Chemistry at a tryptophan-rich strand surface: an 80-residue minibinder against a DUF3806 domain-containing protein

The target is a DUF3806 domain-containing protein from Bacteroidota, and the site considered here poses a mixed chemical problem. Its strands present a greasy, aromatic surface, but hydroxyl and amide side chains are scattered through it, and the loops at its edge expose polar backbone. A binder must therefore cover the greasy part without leaving the polar groups unsatisfied. The structures and the binding effects described below are all computed; however plausible, they are predictions, and none has been measured.

Target sequence: MKTEHLEERINDYKASIKTVVEKKIYWKTHTRDLLLKVLNATVEQYNIGWRVQELSWINTNEAVNITFDSFPPDLIEKTNQIPTYQFLQGGALVFSQTYNGDVNVFVLYPVSGLNDDANTSTDSDLTIYTPQEITEKVIVEEVDAFLKKMIEWEVPSLKNKVGFQK

Starting binder sequence: ESIVEKFVKFLEYVVKRFVTKKEIKEKFKEIIGDEYLKNAEEFLNEDMTEDEQRLQFRIALHYYKNDPEEFEKIVKQIFQ

Computed backbone of the complex, before any changes:
């Protein structure tokens, strides 16, 4: 059997390694900083009880998040009411680089501390980008989609006219 | 019970409960063991808030669900 197919596969493998390295370099030199810049500007402009975090989960996998507080004080605020709910964890939009250099983008829904999952699912489906594909426009569009998901997470209360409340 | 299985149990415990940073560390010792505390310094970092630790652990569980083989390799490397 000739080895022409094997040689082609070996060259494909070498090119794939180069691609992974280029993605990891691009994340560190461009995409991470762009995420921090755009997301921090968003939080500074719209003070709605969210914050930007840069996390390094397990063995150098990096993530940049925009996360709602466990209590959304600017939205509950100053009625002198005790909050009728609190989250163990507020909702979060996550941009996380994986081992192959791609960036996984997903939503973590709020989690109640009541040990009852009467609330919705805990995660959204993934969207996968290369680091190079993540532009300011993409980040803004992902934040917009994140906010829509947070609204939909609460939707039955809001749409049913009683939505005055929150 | 493997180190990976213990770590997943630890993560699942913490993400589902109101626990302090002290309680998180004590649960780590109970499930995984005191001898591994040095291996855990990056994710049991005292400079992190409880919210940051919990979010980090939720992200880790997300990766376990989506790529368990790679997650297992990473965890085994951490606890070597």
């Amino acid at each position: 059997m000739k080895t022409e197919h094997l040689e082609e596969r070996i060259n494909d493998y070498k090119a794939s390694i180069k691609t992974v390295v280029e993605k990891k370099i691009y994340w560190k030199t461009h995409t991470r900083d762009l995420l921090l810049k755009v997301l921090n500007a968003t939080v500074e402009q719209y003070n709605i009880g969210w914050r930007v975090q840069e996390l390094s989960w397990i063995n150098t996998n990096e993530a940049v998040n925009i996360t709602f507080d466990s209590f959304p004080p600017d939205l509950i605020e100053k009625t002198n009411q005790i909050p009728t709910y609190q989250f163990l964890q507020g909702g979060a939009l996550v941009f996380s680089q994986t081992y192959n250099g791609d960036v996984n983008v997903f939503v973590l829904y709020p989690v109640s501390g009541l040990n009852d999952d009467a609330n919705t699912s805990t995660d959204s489906d993934l969207t996968i980008y290369t680091p190079q594909e993540i532009t300011e426009k993409v980040i803004v569009e992902e934040v917009d989609a994140f906010l829509k998901k947070m609204i939909e997470w609460e939707v039955p209360s809001l749409k049913n006219k009683v939505g005055f409340q929150k | 019970e493997s180190i990976v299985e213990k770590f997943v149990k630890f993560l699942e415990y913490v993400v589902k409960r109101f626990v302090t940073k002290k309680e998180i560390k004590e649960k780590f010792k109970e499930i995984i063991g005191d001898e591994y505390l040095k291996n855990a310094e990056e994710f049991l970092n005292e400079d992190m808030t409880e919210d940051e630790q919990r979010l980090q652990f939720r992200i880790a569980l997300h990766y376990y669900k989506n790529d368990p083989e790679e997650f297992e390799k990473i965890v085994k490397q951490i606890f070597q």

On the target, Leu55, Trp57, Ile58, Val94 and Phe106 supply much of the greasy surface. Arg51 adds a positive charge, Ser96, Thr98 and Asn104 add polar groups, and Leu88, Gln89 and Tyr99 lie in the bordering loops. The starting binder addresses this surface mainly through its fourth helix, with the fifth helix reaching Trp57, Ile58 and Tyr99. Each design below is compared with the running best, which at first is the starting binder.

Design 1. This design carries two mutations: asparagine in place of Phe18, a loop residue lying against target Gln86 and Leu88, and alanine in place of Gln56, a helix 4 residue resting on target Trp57. Predicted affinity is higher, and the design becomes the running best. Asn18 keeps only Leu88, and Ala56 sits lightly near Leu55 and Trp57. Modelled polar contacts from Asp51 and Tyr63 also disappear, so the contacts do not explain the gain, nor can it be assigned to either mutation.

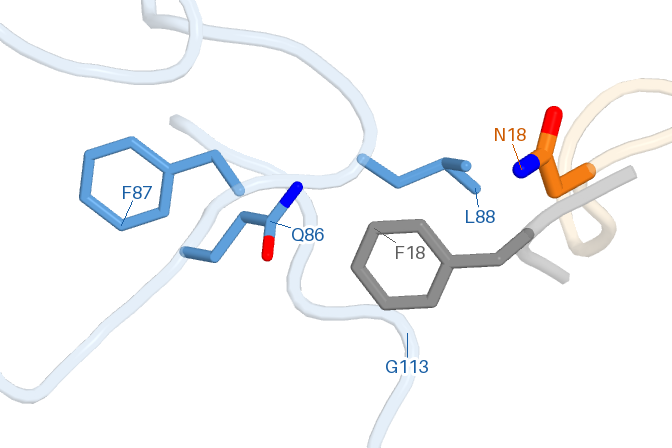
Close-up of asparagine in place of Phe18, with the old side chain in gray, the new one in orange, and target residues Gln86, Phe87, Leu88 and Gly113 in blue. These views use one predicted model apiece and draw its polar contacts as dashes; only those that persist from model to model count as bonds in the text.

Design 2. The mutation is glutamine in place of Lys65, on helix 4, which only comes near target Asn119. The score hardly moves, and the running best stands. Gln65 lies close to Thr120 and Ser121 without a firm contact. Some hydrogen bonds rearrange elsewhere, but a residue this marginal probably has little to gain or lose by shedding its charge.

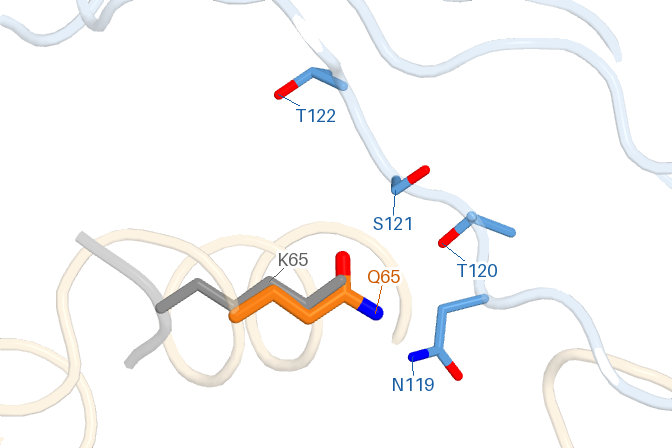
Close-up of glutamine in place of Lys65, with target residues Asn119, Thr120, Ser121 and Thr122.

Design 3. Lysine in place of Phe43, on helix 3, is the only mutation; the phenylalanine makes just a light approach to target Trp57. This design ranks better and becomes the running best. The binder shifts in its modelled pose, leaving Lys43 near Trp57, Ile58 and Asn59. Nearby, the Asn45 side chain now hydrogen-bonds to the backbone of Ser56, and its backbone pairs with that of Trp57. A plausible reason is that a charged side chain suits this thinly covered position better than a large greasy one.

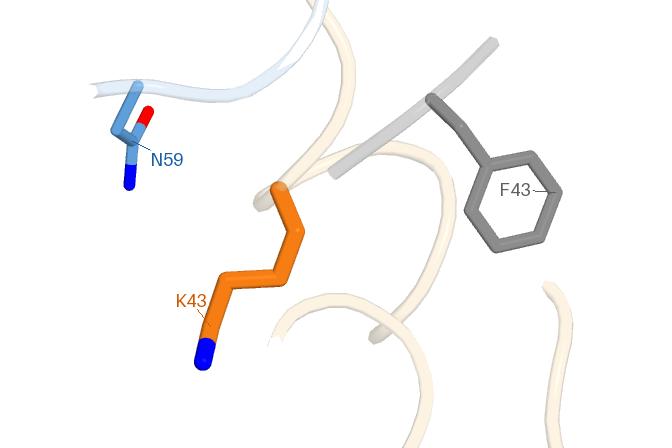
Close-up of lysine in place of Phe43, the old binder laid onto the new pose, with target residue Asn59.

Design 4. Two mutations are combined: phenylalanine in place of Arg58, and threonine in place of Ile78. Arg58, on helix 4, lies against target Gln89 and Leu108 and hydrogen-bonds to Gln89 and to the backbone of Gly90 and Tyr109; Ile78, on helix 5, rests on Ile58. The pair is inferior by the score and is set aside. Phe58 covers Gln89 and Val111 but makes no hydrogen bond, while Thr78 only grazes Ile58. Lost polar contacts and lost greasy cover may both contribute; the design cannot separate them.

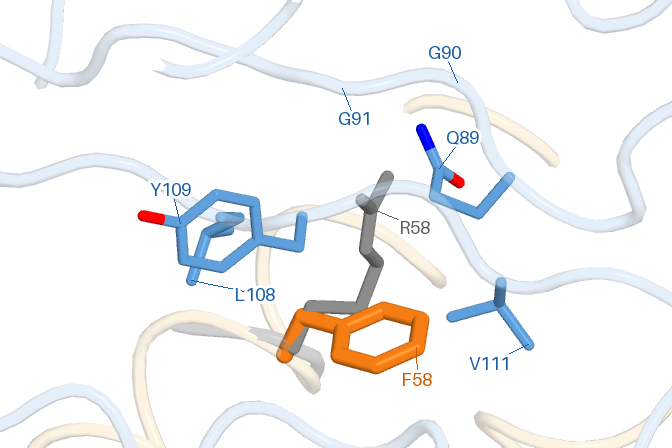
Close-up of phenylalanine in place of Arg58, with target residues Gln89, Gly90, Gly91, Leu108, Tyr109 and Val111.

Design 5. Here tyrosine stands in place of Arg54, which lies against target Gln89, and serine in place of Tyr63, which hydrogen-bonds to Ser96 and Asn104 and lies against Asn104. Both positions are on helix 4. The design is expected to be a much weaker binder, and the running best is kept. Tyr54 still covers Gln89, whereas Ser63 touches only Trp57, and the pose shifts. The small serine probably cannot replace what the tyrosine reaches, though the paired mutation leaves some doubt.

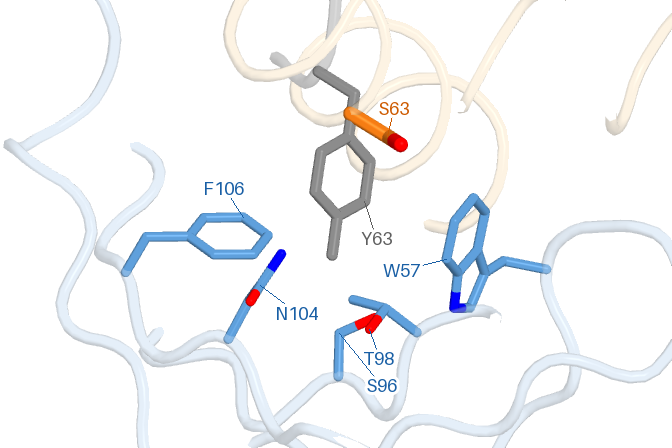
Close-up of serine in place of Tyr63, with target residues Trp57, Ser96, Thr98, Asn104 and Phe106.

Design 6. Glutamine in place of Arg17, a loop residue near target Leu88 and Gln89, is joined by arginine in place of Ala56, which rests on Trp57. Together they are predicted to impair binding, so neither is carried forward. Arg56 still lies against Trp57, but Asn45 loses its contacts with Ser56 and Trp57. One possible reading is that a long side chain at position 56 crowds this region, although the change at position 17 came with it.

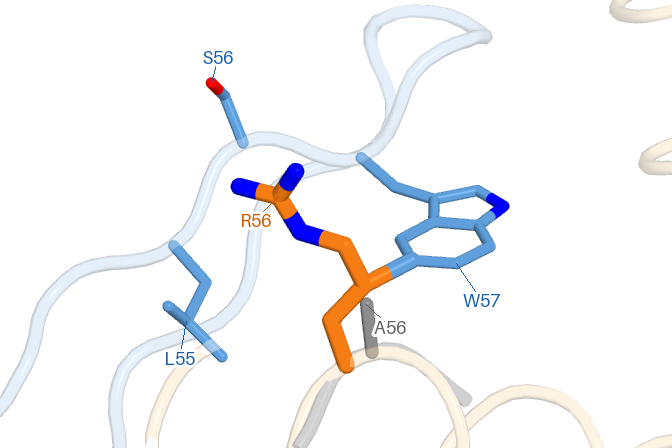
Close-up of arginine in place of Ala56, with target residues Leu55, Ser56 and Trp57.

Design 7. Glutamate in place of Asp51 tests a longer acid on helix 4, where the aspartate forms a salt bridge with target Arg51. Predicted affinity is essentially unchanged, and the running best remains. Glu51 makes the same salt bridge, which fits the result: the negative charge is preserved, and the extra length appears to matter little.

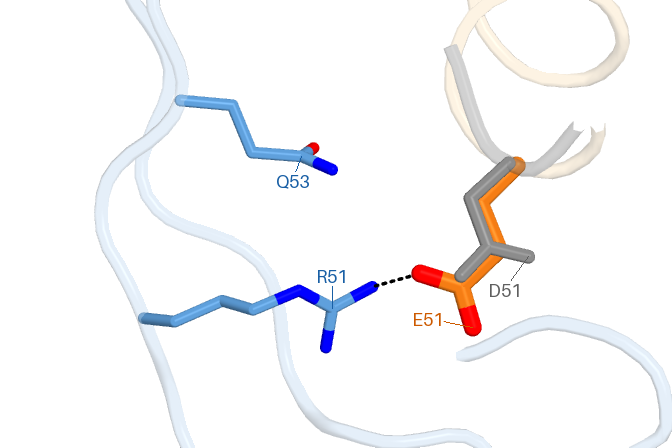
Close-up of glutamate in place of Asp51, with target residues Arg51 and Gln53.

Design 8. The mutations are isoleucine in place of Asn18, which sits near target Leu88, and lysine in place of Ile74, a helix 5 residue covering Trp57 and Ile58. By the score this design is far inferior, and it is discarded. Ile18 gains a closer contact with Leu88, but Lys74 merely approaches Asn59, and the Asn45 contacts vanish. Placing a charge where a greasy side chain covered a greasy surface is a likely cause, though not an isolated one.

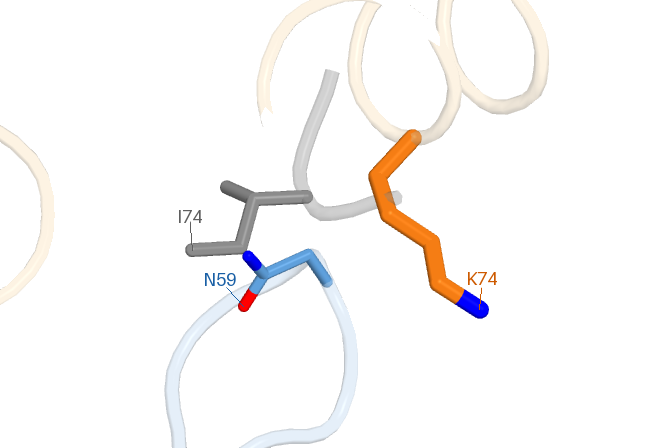
Close-up of lysine in place of Ile74, the old binder laid onto the new pose, with target residue Asn59.

Design 9. Methionine replaces Leu55, on helix 4, which lies against target Leu55 and Asn65; glutamate replaces Gln77, on helix 5, which lies against Ile58. The pair is predicted to improve binding and forms the new running best. Met55 now covers Gln53 and Leu55, while Glu77 keeps Ile58 and adds a hydrogen bond to Asn59. Both changes fit their surroundings, but the gain belongs to the pair.

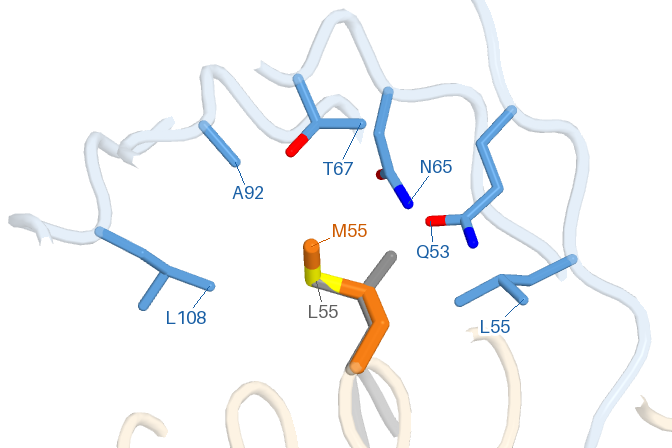
Close-up of methionine in place of Leu55, with target residues Gln53, Leu55, Asn65, Thr67, Ala92 and Leu108.

Design 10. A single mutation puts isoleucine in place of Glu70, on helix 5, which lies against target Thr98 and Tyr99 and hydrogen-bonds to the backbone of Tyr99. It is expected to be a stronger binder and is carried forward as the running best. Ile70 gives up the hydrogen bond and keeps Thr98, while neighboring Ile59 reaches Trp57 and Ile74 reaches Tyr99. The added greasy character probably outweighs the lost polar contact.

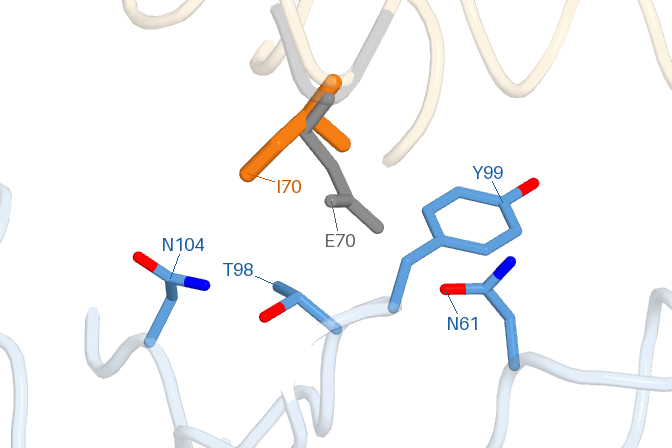
Close-up of isoleucine in place of Glu70, with target residues Asn61, Thr98, Tyr99 and Asn104.

Design 11. Asparagine takes the place of Val15, on helix 1, whose backbone hydrogen-bonds to target Gln89. The two designs rank about level, and the running best is retained. The backbone contact is lost, and Asn15 only approaches Gln89 and Val111. Neither that hydrogen bond nor the valine side chain seems to weigh much in the prediction.

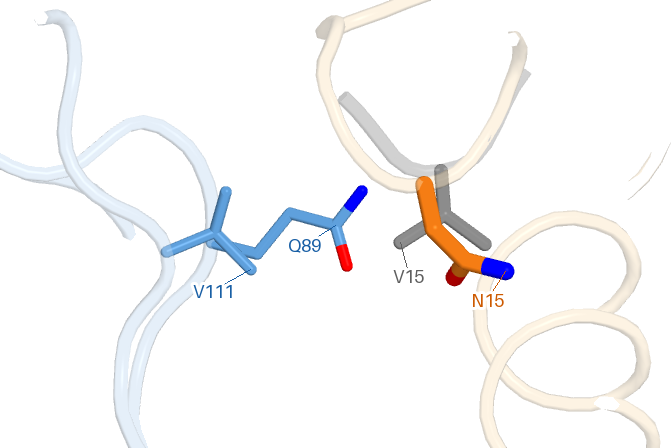
Close-up of asparagine in place of Val15, with target residues Gln89 and Val111.

Design 12. Arginine in place of Asn18, near target Leu88, accompanies asparagine in place of Arg58, which has its contacts with Gln89, Leu108 and the backbone of Gly90 and Tyr109. No clear change in predicted affinity follows, and the running best stays. Arg18 gains Leu88 and a hydrogen bond to the backbone of Phe87, while Asn58 makes no firm contact. The new contacts at one position may offset the losses at the other.

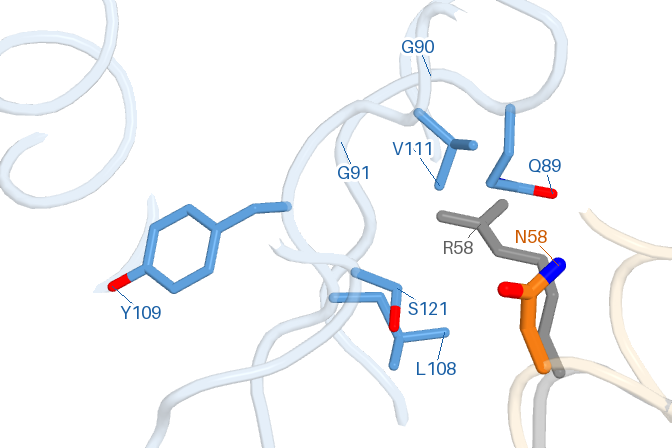
Close-up of asparagine in place of Arg58, with target residues Gln89, Gly90, Gly91, Leu108, Tyr109, Val111 and Ser121.

Design 13. Arginine in place of Lys73 is a conservative mutation on helix 5, where the lysine lies against target Tyr99. It scores on a par with the running best, which is not replaced. Arg73 covers Tyr99 as before, so keeping a long, positively charged side chain plausibly accounts for the flat result.

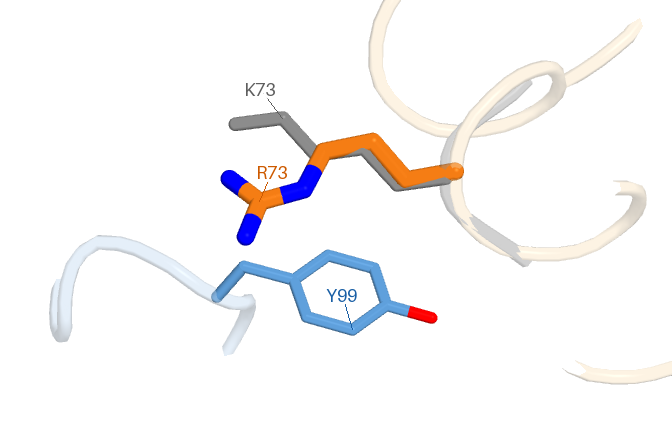
Close-up of arginine in place of Lys73, with target residue Tyr99.

Design 14. Arginine replaces Lys16, on helix 1 near target Leu88 and Val111, and asparagine replaces Lys65, on helix 4, which has no lasting contact with the target. The prediction is again nearly level, with no new running best. Arg16 stays near the same residues and Asn65 remains unengaged, as might be expected at the margin of the interface.

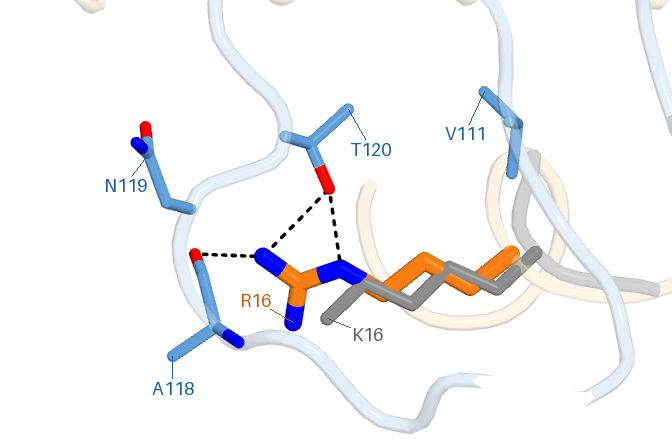
Close-up of arginine in place of Lys16, with target residues Val111, Ala118, Asn119 and Thr120.

Design 15. Glutamine in place of Glu77 removes a charge from helix 5, where the glutamate lies against target Ile58 and hydrogen-bonds to Thr60 and Tyr99. The score barely distinguishes the two, and the glutamate is kept. Gln77 retains Ile58 and Thr60 and exchanges Tyr99 for Asn61. A polar side chain seems sufficient here, with or without the charge.

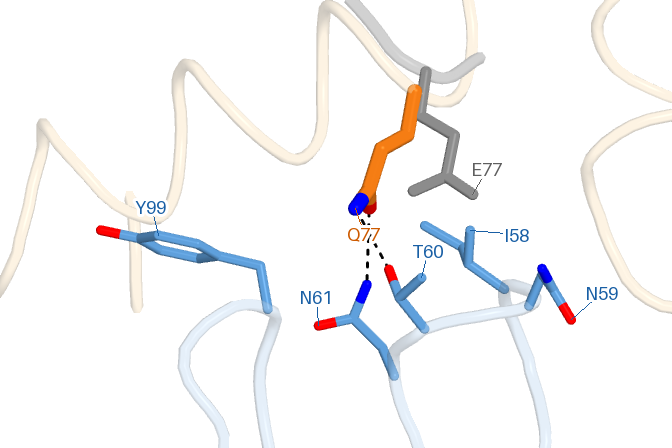
Close-up of glutamine in place of Glu77, with target residues Ile58, Asn59, Thr60, Asn61 and Tyr99.

Design 16. Serine in place of Tyr63, which hydrogen-bonds to target Ser96 and Asn104 and covers Thr98, Asn104 and Phe106, is paired with tyrosine in place of Glu77, with its contacts to Ile58, Thr60 and Tyr99. This design ranks far worse and is dropped. Ser63 reaches nothing firmly, and Tyr77 keeps only Ile58. The loss of a large aromatic side chain at position 63 is a likely contributor, but position 77 changed too.

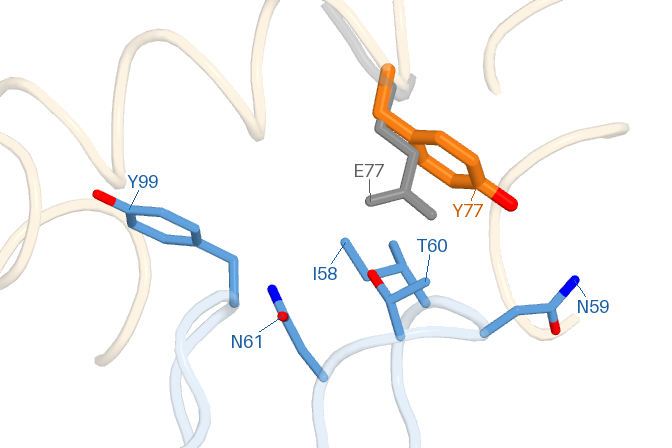
Close-up of tyrosine in place of Glu77, with target residues Ile58, Asn59, Thr60, Asn61 and Tyr99.

Design 17. Methionine in place of Leu44, a loop residue resting on target Ile58, is combined with threonine in place of Asn66, which sits near Thr122 and Leu126. Predicted binding is much the same, and the running best holds. Met44 only skims Trp57 and Ile58, and Thr66 lies near Asp123. Swapping one greasy side chain for another may cost little at position 44.

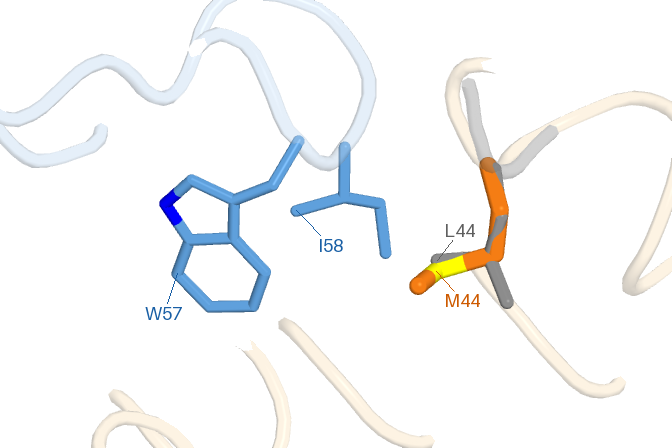
Close-up of methionine in place of Leu44, with target residues Trp57 and Ile58.

Design 18. Tyrosine in place of Ala56, which rests on target Trp57, joins glutamine in place of Tyr63, with its contacts to Ser96, Thr98, Asn104 and Phe106. Predicted affinity is far lower, and the design is rejected. Tyr56 still covers Trp57, but Gln63 only comes near it, and the Asn45 contacts are lost. A polar side chain without the aromatic ring appears to be a poor substitute at position 63, though the bulk added at position 56 may also matter.

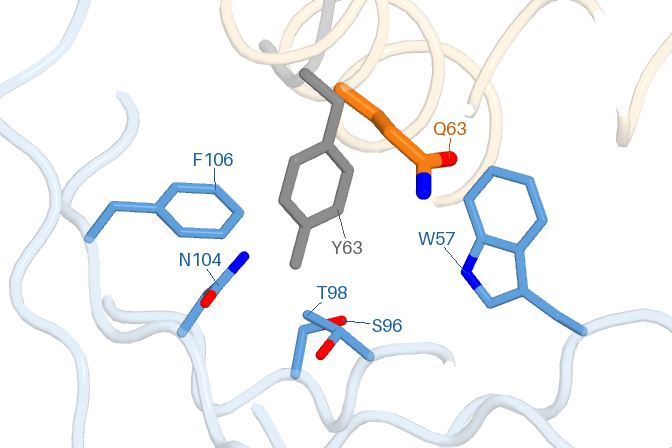
Close-up of glutamine in place of Tyr63, with target residues Trp57, Ser96, Thr98, Asn104 and Phe106.

The best design overall is Design 10, which combines the mutations carried forward from Designs 1, 3, 9 and 10. It ranks far better than the starting binder, and its interface is modelled with confidence.

Final binder sequence: ESIVEKFVKFLEYVVKRNVTKKEIKEKFKEIIGDEYLKNAEEKLNEDMTEDEQRMAFRIALHYYKNDPEIFEKIVKEIFQ

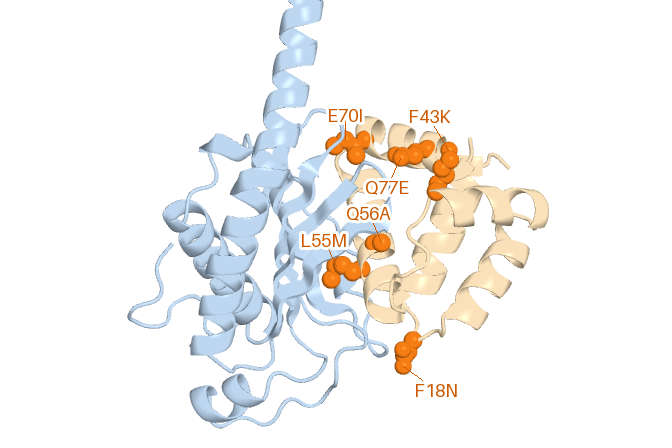
The whole final complex, with the target in pale blue, the binder in pale orange, and side chains that differ from the starting binder as orange spheres.

What this target wants from a binder, as far as the predictions go, is a greasy core with polar contacts at chosen points. Position 63 carries the clearest demand. Tyrosine covers Thr98, Asn104 and Phe106 while hydrogen-bonding to Ser96 and Asn104, and every design that replaces it with serine or glutamine falls far behind, although a second mutation is always present. Position 74 appears to need a greasy side chain against Trp57, and lysine is best avoided there, again with the doubt of a paired change. At position 56, the predictions favor small alanine over arginine or tyrosine, but no design isolates it.

Two preferences rest on single mutations: lysine over phenylalanine at position 43, and isoleucine over glutamate at position 70. An acid at position 51 suits Arg51, whether aspartate or glutamate. Position 77 accepts glutamate or glutamine, while tyrosine there is doubtful. Methionine at position 55 is favored only as part of a pair. Arg58 makes many polar contacts, yet its replacement by asparagine, alongside a change at position 18, costs little; phenylalanine is the less promising choice. Positions 15, 16, 65 and 73 tolerate the changes tried, and offer room for adjustment more than a source of predicted affinity.